An arginine near the head of a helix marks this site on a putative nickel-responsive regulator from Hyphomicrobiales. Beside it lie an N-terminal β-strand and a largely hydrophobic helical surface. The starting design, a 63-residue minibinder, paired its first strand with the target's and covered that surface with its remaining strands and a helix.

Target sequence: MQRITMTLDGELMDELDRFIAARGYQNRSEAMRDLVRAGLQREREDASAAPAAEAPTCMAALVYVYDHHIRELSKRLAHTHHDHHDLSVATLHVHLDHDSCMEVAVLRGDTAAVRHLSEHVIAERGVRHGRLVTIPVDLRSEQHAHGEHSHHHQHAYVKEAG

Starting binder: DRKHLTITVDIKKNDDGTADLKIRMDDGDDDEEVDMVVPLDEALSEEKIKNIVKNILKDLLKQ

Predicted structure:
């Protein structure tokens, strides 16, 4: 048996009581039962979406800011992207001010490789506000008889866990 | 107001992959008790339950 105790002071207690009244609950027990049930259901849905907690393949956006006048930083970033060109899909460069650029690199591939590249870029001295967003996908090689005519192409099918 | 609400959550694991939750709410004048049976997954720990209750309070306070 495990026990957890918490105390709500007057401000939080008043807010709980207002919630009870606004929602038409008869008492705190009824309200608490519903709130706990909803919270557990949300947790179960999150866990169910995460049994493959990290999909083996992703699409991703890596966003960061850097000073484009720093010649050595620009060269190191370019070499890093060149060395991982099989992960790169597209890059957007935005000049923010006279000294700074924001870059959005769209990546695709093995999720571990994408994270490794992203960690390397974010760790570069002079890179600021680095953030990686991943979208789990299934990559499939398919051939289409429309507009493309000959080659197979990879398509990314988003996994609809959220 | 000087009243405080004390919330106590007791958790008893069962052999069938569920747990009994007993939630007591006591404000010094009245107490109320909720008994629930909930499924456990491997990650249902004291800290996970604390996070659930914290999220309830966060939603109430619009934080």

All structures and effects described here came from computational prediction, and none was measured. Each round introduced mutations into the incumbent, the best binder up to that point.

## Round 1: Glu32→Arg/Val38→Leu

When Glu32→Arg/Val38→Leu was examined for binding, the prediction was a large loss relative to the starting design. Binder Glu32 had hydrogen-bonded to target Ser29 and to the backbone of target Arg28 and Ser29, while binder Val38 rested on target Leu40. The variant could not be placed reliably. An acid suits the exposed amides at the start of a helix, so reversing its charge was a plausible cause, although the two mutations were not separated.

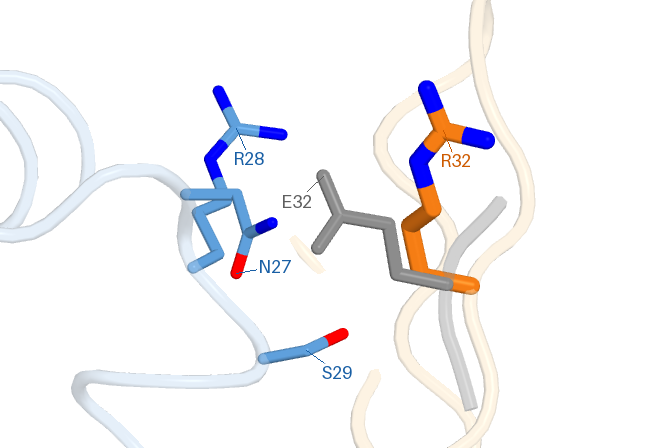
Glu32→Arg, laid onto the earlier pose near target Asn27, Arg28 and Ser29, with the old side chain gray, the new one orange and target residues blue. In every panel, a dashed line is a polar contact in that particular model; the text follows the consensus of the predictions, so the two can differ.

## Round 2: Lys58→Met

Computationally, the binder carrying Lys58→Met bound comparably to the incumbent. Neither side chain held a persistent contact with the target from this position in the binder's helix, which probably explains why the charge was dispensable. Lys58 was retained.

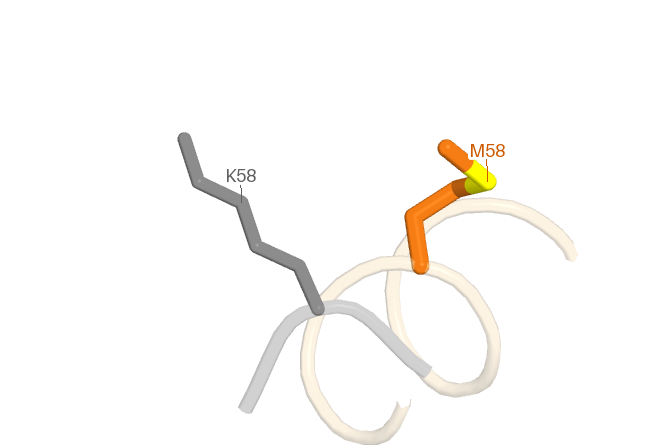
Lys58→Met, with no target residue close enough to be drawn.

## Round 3: His4→Thr

For His4→Thr, the predicted outcome was essentially no change in affinity. In the binder's first strand, histidine had touched target Thr7 and Asp9, whereas the shorter threonine reached only Thr7. The Asp9 contact therefore seemed to contribute little, and the incumbent stood.

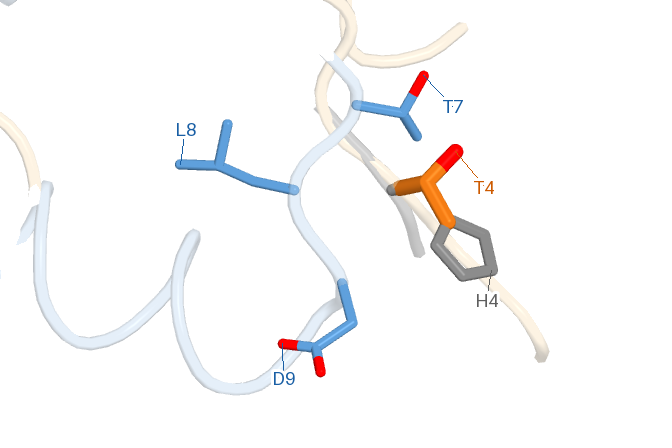
His4→Thr beside target Thr7, Leu8 and Asp9, with the old binder laid onto the new pose.

## Round 4: Ile11→Leu/Ile52→Val

Against the incumbent, the modelled binding outcome for Ile11→Leu/Ile52→Val was a draw. Binder Leu11 preserved the main-chain hydrogen bond to target Gln2, and Val52, in the binder's helix, still lay against target Gly39 and Leu40. Elsewhere, binder Val34 and Ile49 gained contacts with target Met32 and Leu40, respectively, while binder Met36 lost target Arg33. These conservative exchanges were not adopted.

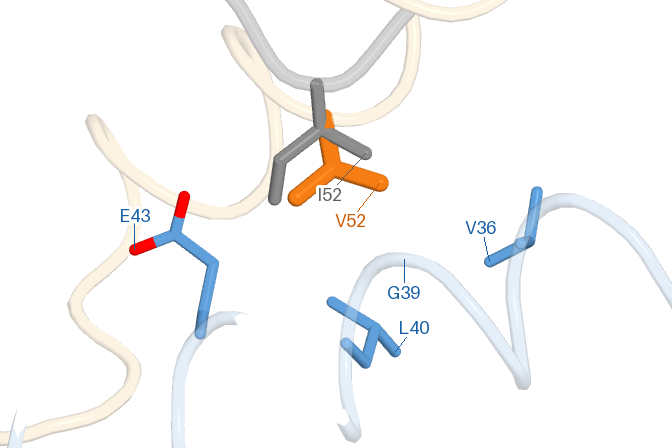
Ile52→Val among target Val36, Gly39, Leu40 and Glu43.

## Round 5: Ile56→Val/Leu60→Gly

Following Ile56→Val/Leu60→Gly, the complex showed about the same predicted binding. Both mutations trimmed the binder's helix. Position 56 kept target Leu35 but lost Val36, and position 60, formerly against target Phe19 and Leu35, now only grazed Leu35. The contacts did not explain why removing so much hydrophobic surface cost so little. The incumbent was kept.

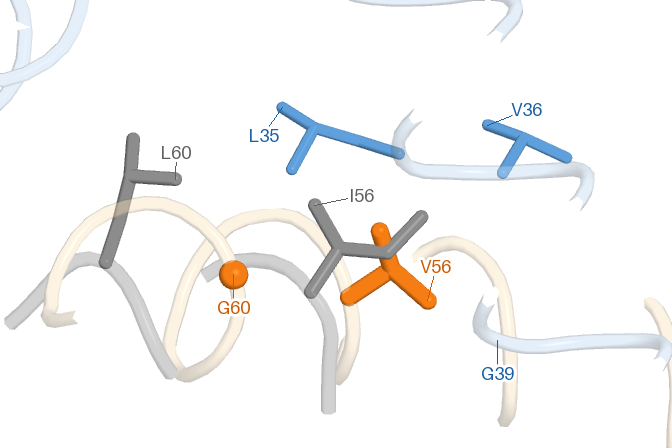
Ile56→Val/Leu60→Gly near target Leu35, Val36 and Gly39, with the old binder laid onto the new pose.

## Round 6: Leu60→Phe

Leu60→Phe was predicted to be neutral for binding. The ring kept target Phe19 and exchanged Leu35 for Leu16, while binder Met36 lost its contact with target Arg37. Together with the glycine variant, this suggested that position 60 was tolerant of size. Leucine remained.

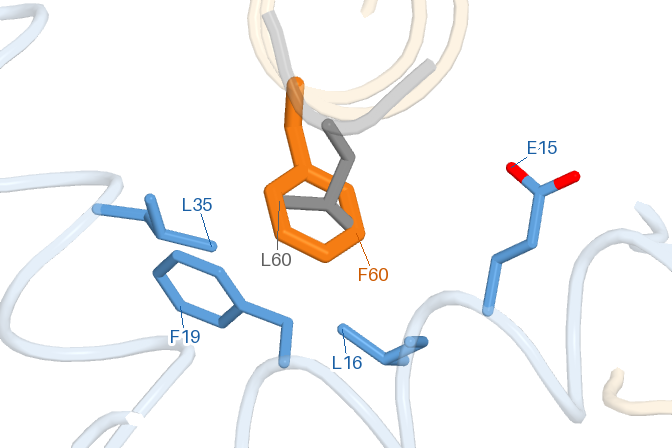
Leu60→Phe beside target Glu15, Leu16, Phe19 and Leu35.

## Round 7: Lys3→Arg/Ile11→Leu

For Lys3→Arg/Ile11→Leu, the computed result was a gain in binding over the incumbent. Lys3, in the loop before the binder's first strand, had touched only target Met13. Arginine kept that contact, lay against target Gly10 with a main-chain hydrogen bond to it, and formed a salt bridge with target Asp14. Binder Leu11 merely brushed target Met1 and Gln2, without the earlier hydrogen bond, and binder Val34 gained target Met32.

Arginine's long reach and broad charged group made it the likelier contributor, particularly as Leu11 had appeared in a neutral pair, but it was not tested alone. Both mutations were carried forward.

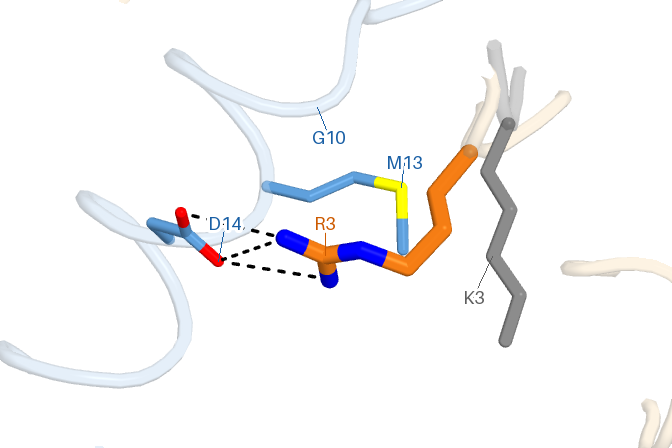
Lys3→Arg beside target Gly10, Met13 and Asp14, with the old binder laid onto the new pose.

## Round 8: Leu5→Phe

In the calculations, the binder carrying Leu5→Phe bound less well than the incumbent. From the binder's first strand, leucine had nestled among target Leu8, Met13 and Arg28. Phenylalanine maintained the main-chain hydrogen bond to Leu8, but its side chain held only Met13. A rigid ring apparently fitted this recess less well than a branched aliphatic group, and Leu5 was retained.

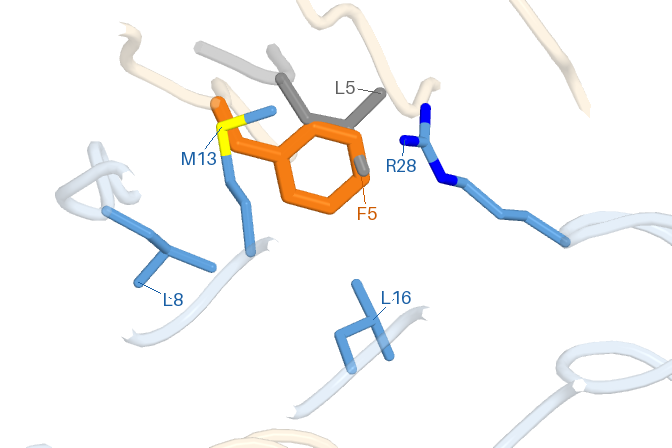
Leu5→Phe among target Leu8, Met13, Leu16 and Arg28.

## Round 9: Pro39→Glu/Ile52→Val

The predicted outcome of Pro39→Glu/Ile52→Val was a gain of affinity. Pro39, in the binder's third strand, had leaned on target Arg44, and glutamate instead hydrogen-bonded to that residue through its own backbone. Binder Val52 kept isoleucine's contacts with target Gly39, Leu40 and Glu43. Binder Ala43 and Leu60 picked up target Arg44 and Leu35, respectively, although binder Lys48 lost its salt bridge to target Glu43.

Removing the proline ring may have freed the main chain to meet Arg44, but neither mutation was isolated. The double mutant became the incumbent.

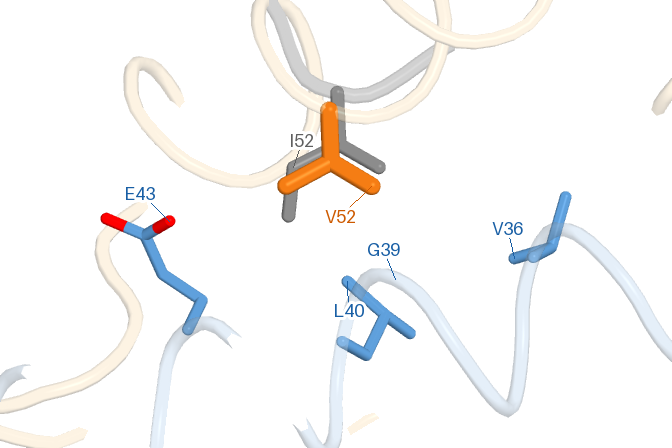
Ile52→Val, shown with target Val36, Gly39, Leu40 and Glu43.

## Round 10: Thr8→Asp/Val9→Leu

Relative to the incumbent, the modelled binding outcome for Thr8→Asp/Val9→Leu was a loss. Binder Thr8 had rested against target Arg3, and aspartate formed a salt bridge there as well as a hydrogen bond to target Thr5. Binder Leu9 kept the main-chain bond to target Ile4, and binder Met36 gained target Arg37.

These added contacts did not account for the decline. Both mutations removed β-branched residues, which favor strands, so the paired strand may have become less stable. The variant was set aside.

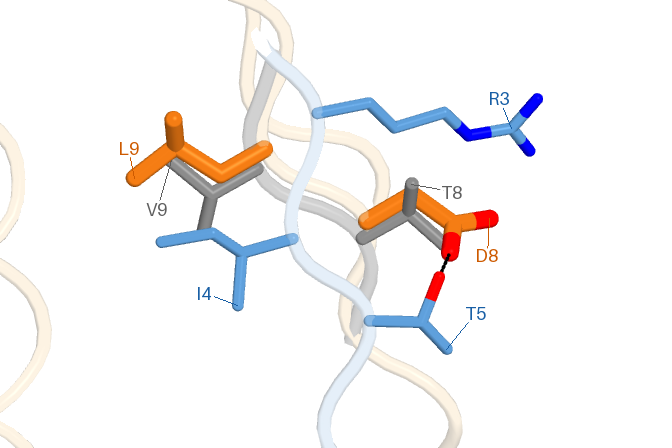
Thr8→Asp/Val9→Leu opposite target Arg3, Ile4 and Thr5, with the old binder laid onto the new pose.

## Round 11: Leu11→Met/Asp27→Phe

After Leu11→Met/Asp27→Phe, the complex showed severely impaired predicted binding. Binder Leu11 had been modelled with a main-chain bond to target Gln2, and Asp27, in a binder loop, had touched target Met13 and formed a salt bridge with target Arg28. No dependable pose emerged for the variant. Methionine could in principle keep a backbone bond, whereas phenylalanine could not supply the charge, so suspicion fell on position 27. The incumbent stood.

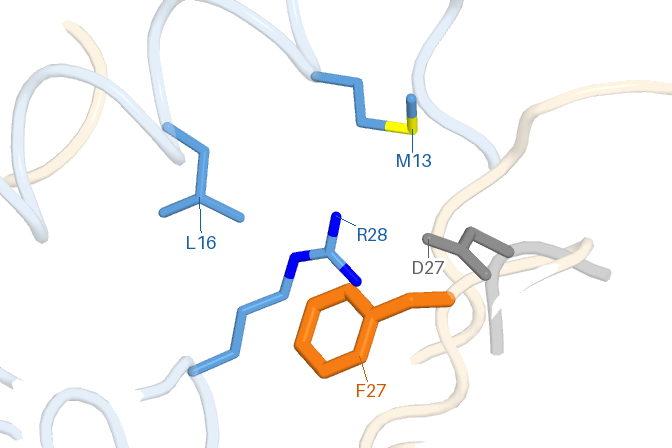
Asp27→Phe, laid onto the earlier pose near target Met13, Leu16 and Arg28.

## Round 12: Asp27→Phe/Leu61→Ala

Asp27→Phe/Leu61→Ala was predicted to be strongly unfavorable for binding. Besides removing the acid facing target Arg28, it shortened a residue of the binder's helix that had met target Leu8 and Leu12. The binder's placement was again uncertain, and the variant was discarded. Two large losses sharing Asp27→Phe strengthened the case for aspartate, without excluding a cost from either accompanying mutation.

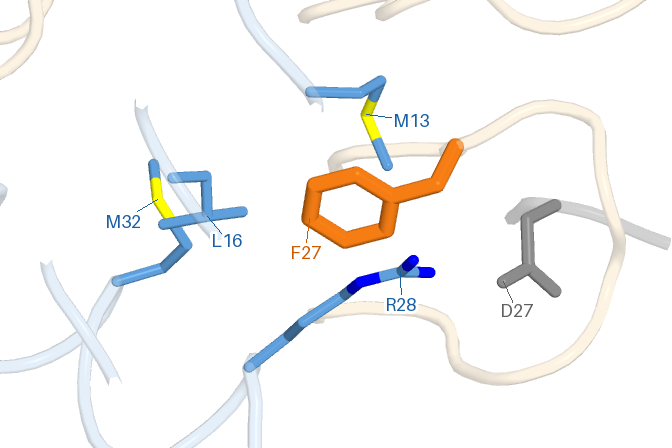
Asp27→Phe near target Met13, Leu16, Arg28 and Met32.

## Round 13: Ile7→Met

When Ile7→Met was examined, its computed binding was on a par with the incumbent's. The main-chain bond from the binder's first strand to target Met6 persisted, while the side chain shifted from target Leu8 to Met6. Contacts were also redistributed elsewhere: binder Ile56 gained target Met32, for example, and binder Leu5 lost target Arg28. Either hydrophobic residue seemed adequate, and isoleucine stayed.

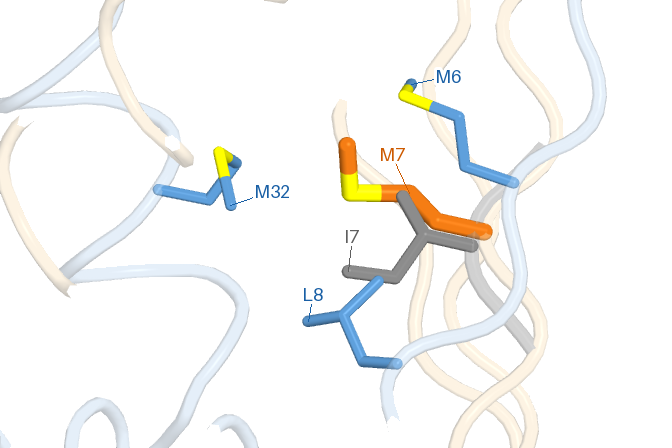
Ile7→Met among target Met6, Leu8 and Met32, with the old binder laid onto the new pose.

## Round 14: Lys50→Met

Computationally, the binder carrying Lys50→Met bound better than the incumbent. From the binder's helix, lysine had hydrogen-bonded to target Gln2 and lain against target Ile4. Methionine gave up the hydrogen bond and made close contact with both. Binder Met36 also gained target Arg37, while binder Ala43 lost target Arg44. A long, uncharged side chain probably covered Ile4 without the cost of partly burying a charge. This mutation was carried forward.

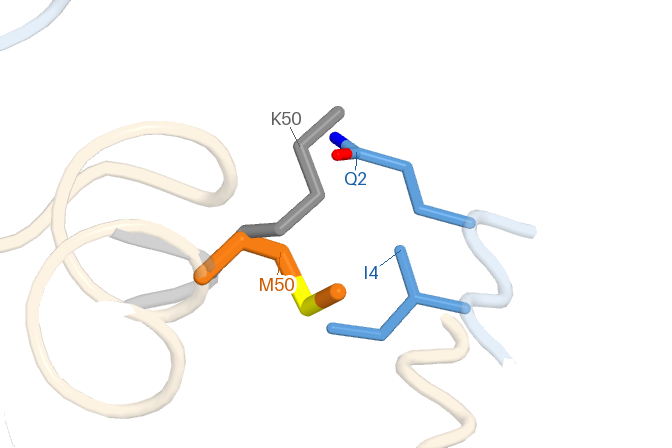
Lys50→Met beside target Gln2 and Ile4, with the old binder laid onto the new pose.

## Round 15: Leu44→Gly/Gln63→Glu

For Leu44→Gly/Gln63→Glu, the prediction was a large loss of affinity. Leu44, in the loop preceding the binder's helix, had lain across target Leu40, Glu43 and Arg44, and glycine held none of them. Binder position 63 had no lasting contact in either form, and a new contact between binder Met36 and target Arg33 evidently did not compensate. The missing leucine, perhaps with a looser loop, was the more probable cause. Neither mutation was kept.

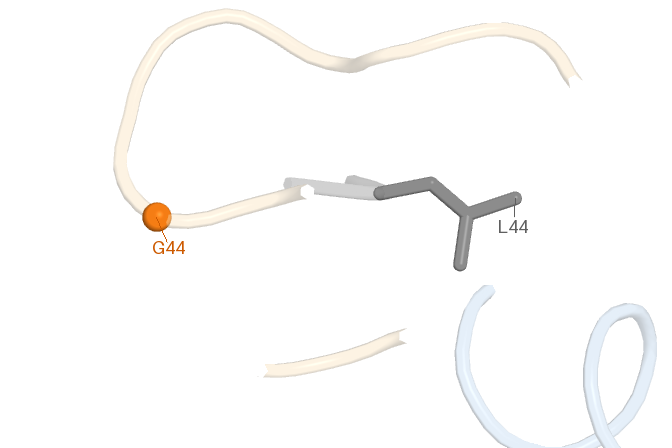
Leu44→Gly, with the old binder laid onto the new pose and no target residue close enough to be drawn.

## Round 16: Leu5→Arg/Met50→Ser

Compared with the incumbent, the modelled binding outcome for Leu5→Arg/Met50→Ser was a large loss. Binder Arg5 kept the main-chain bond to target Leu8 and the contact with Met13, but abandoned leucine's side-chain contacts with Leu8 and Arg28. It reached instead to target Gly10 and Asp14, hydrogen-bonding to the first and forming a salt bridge with the second. Meanwhile, binder Arg3 lost its hold on target Gly10 and Met13, and binder Ser50 scarcely reached target Gln2 and Ile4.

The two binder arginines may have competed for one patch while hydrophobic contact was lost at both mutated positions. The share of each mutation was unresolved, and the incumbent was retained.

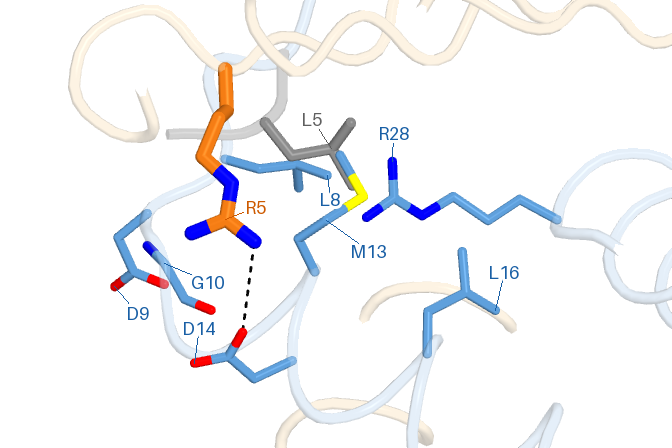
Leu5→Arg near target Leu8, Gly10, Met13, Asp14 and Arg28.

## The final design and the preferences of the site

The best design was that of round 14, which carried Lys3→Arg/Ile11→Leu/Pro39→Glu/Lys50→Met/Ile52→Val. Its predicted binding was far better than the starting design's, and its interface was modelled with confidence.

Final binder: DRRHLTITVDLKKNDDGTADLKIRMDDGDDDEEVDMVVELDEALSEEKIMNVVKNILKDLLKQ

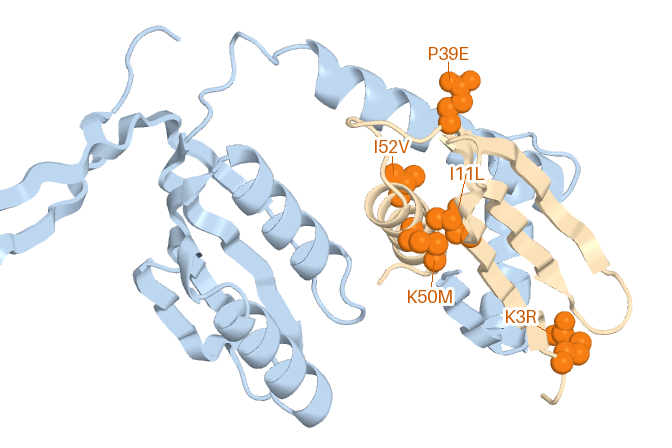
The whole final complex, with the target pale blue, the binder pale orange and the side chains that differ from the start as orange spheres.

The predictions favored a binder whose positions 5, 7, 9 and 11 paired through the main chain with target Leu8, Met6, Ile4 and Gln2. Around this strand, they favored a branched aliphatic residue at binder position 5, a long nonpolar one at 50 over target Ile4, and leucine at 44 across target Leu40, Glu43 and Arg44.

The polar preferences were inferred from paired mutations and were less certain. They comprised acids at binder positions 27 and 32 around target Arg28 and Ser29, arginine at 3 facing target Asp14, and glutamate in place of proline at 39 beside target Arg44. Binder positions 4, 7, 56 and 60 tolerated the replacements tried. So did 58, although in the final model Lys58 reached the backbone of target Ile122, Glu124 and Val127.

The predictions argued against a ring or a positive charge at binder position 5, against removing the acids near target Arg28, and against very small residues at 44 and 50. They also disfavored replacing the β-branched pair at binder positions 8 and 9, even in exchange for a new salt bridge.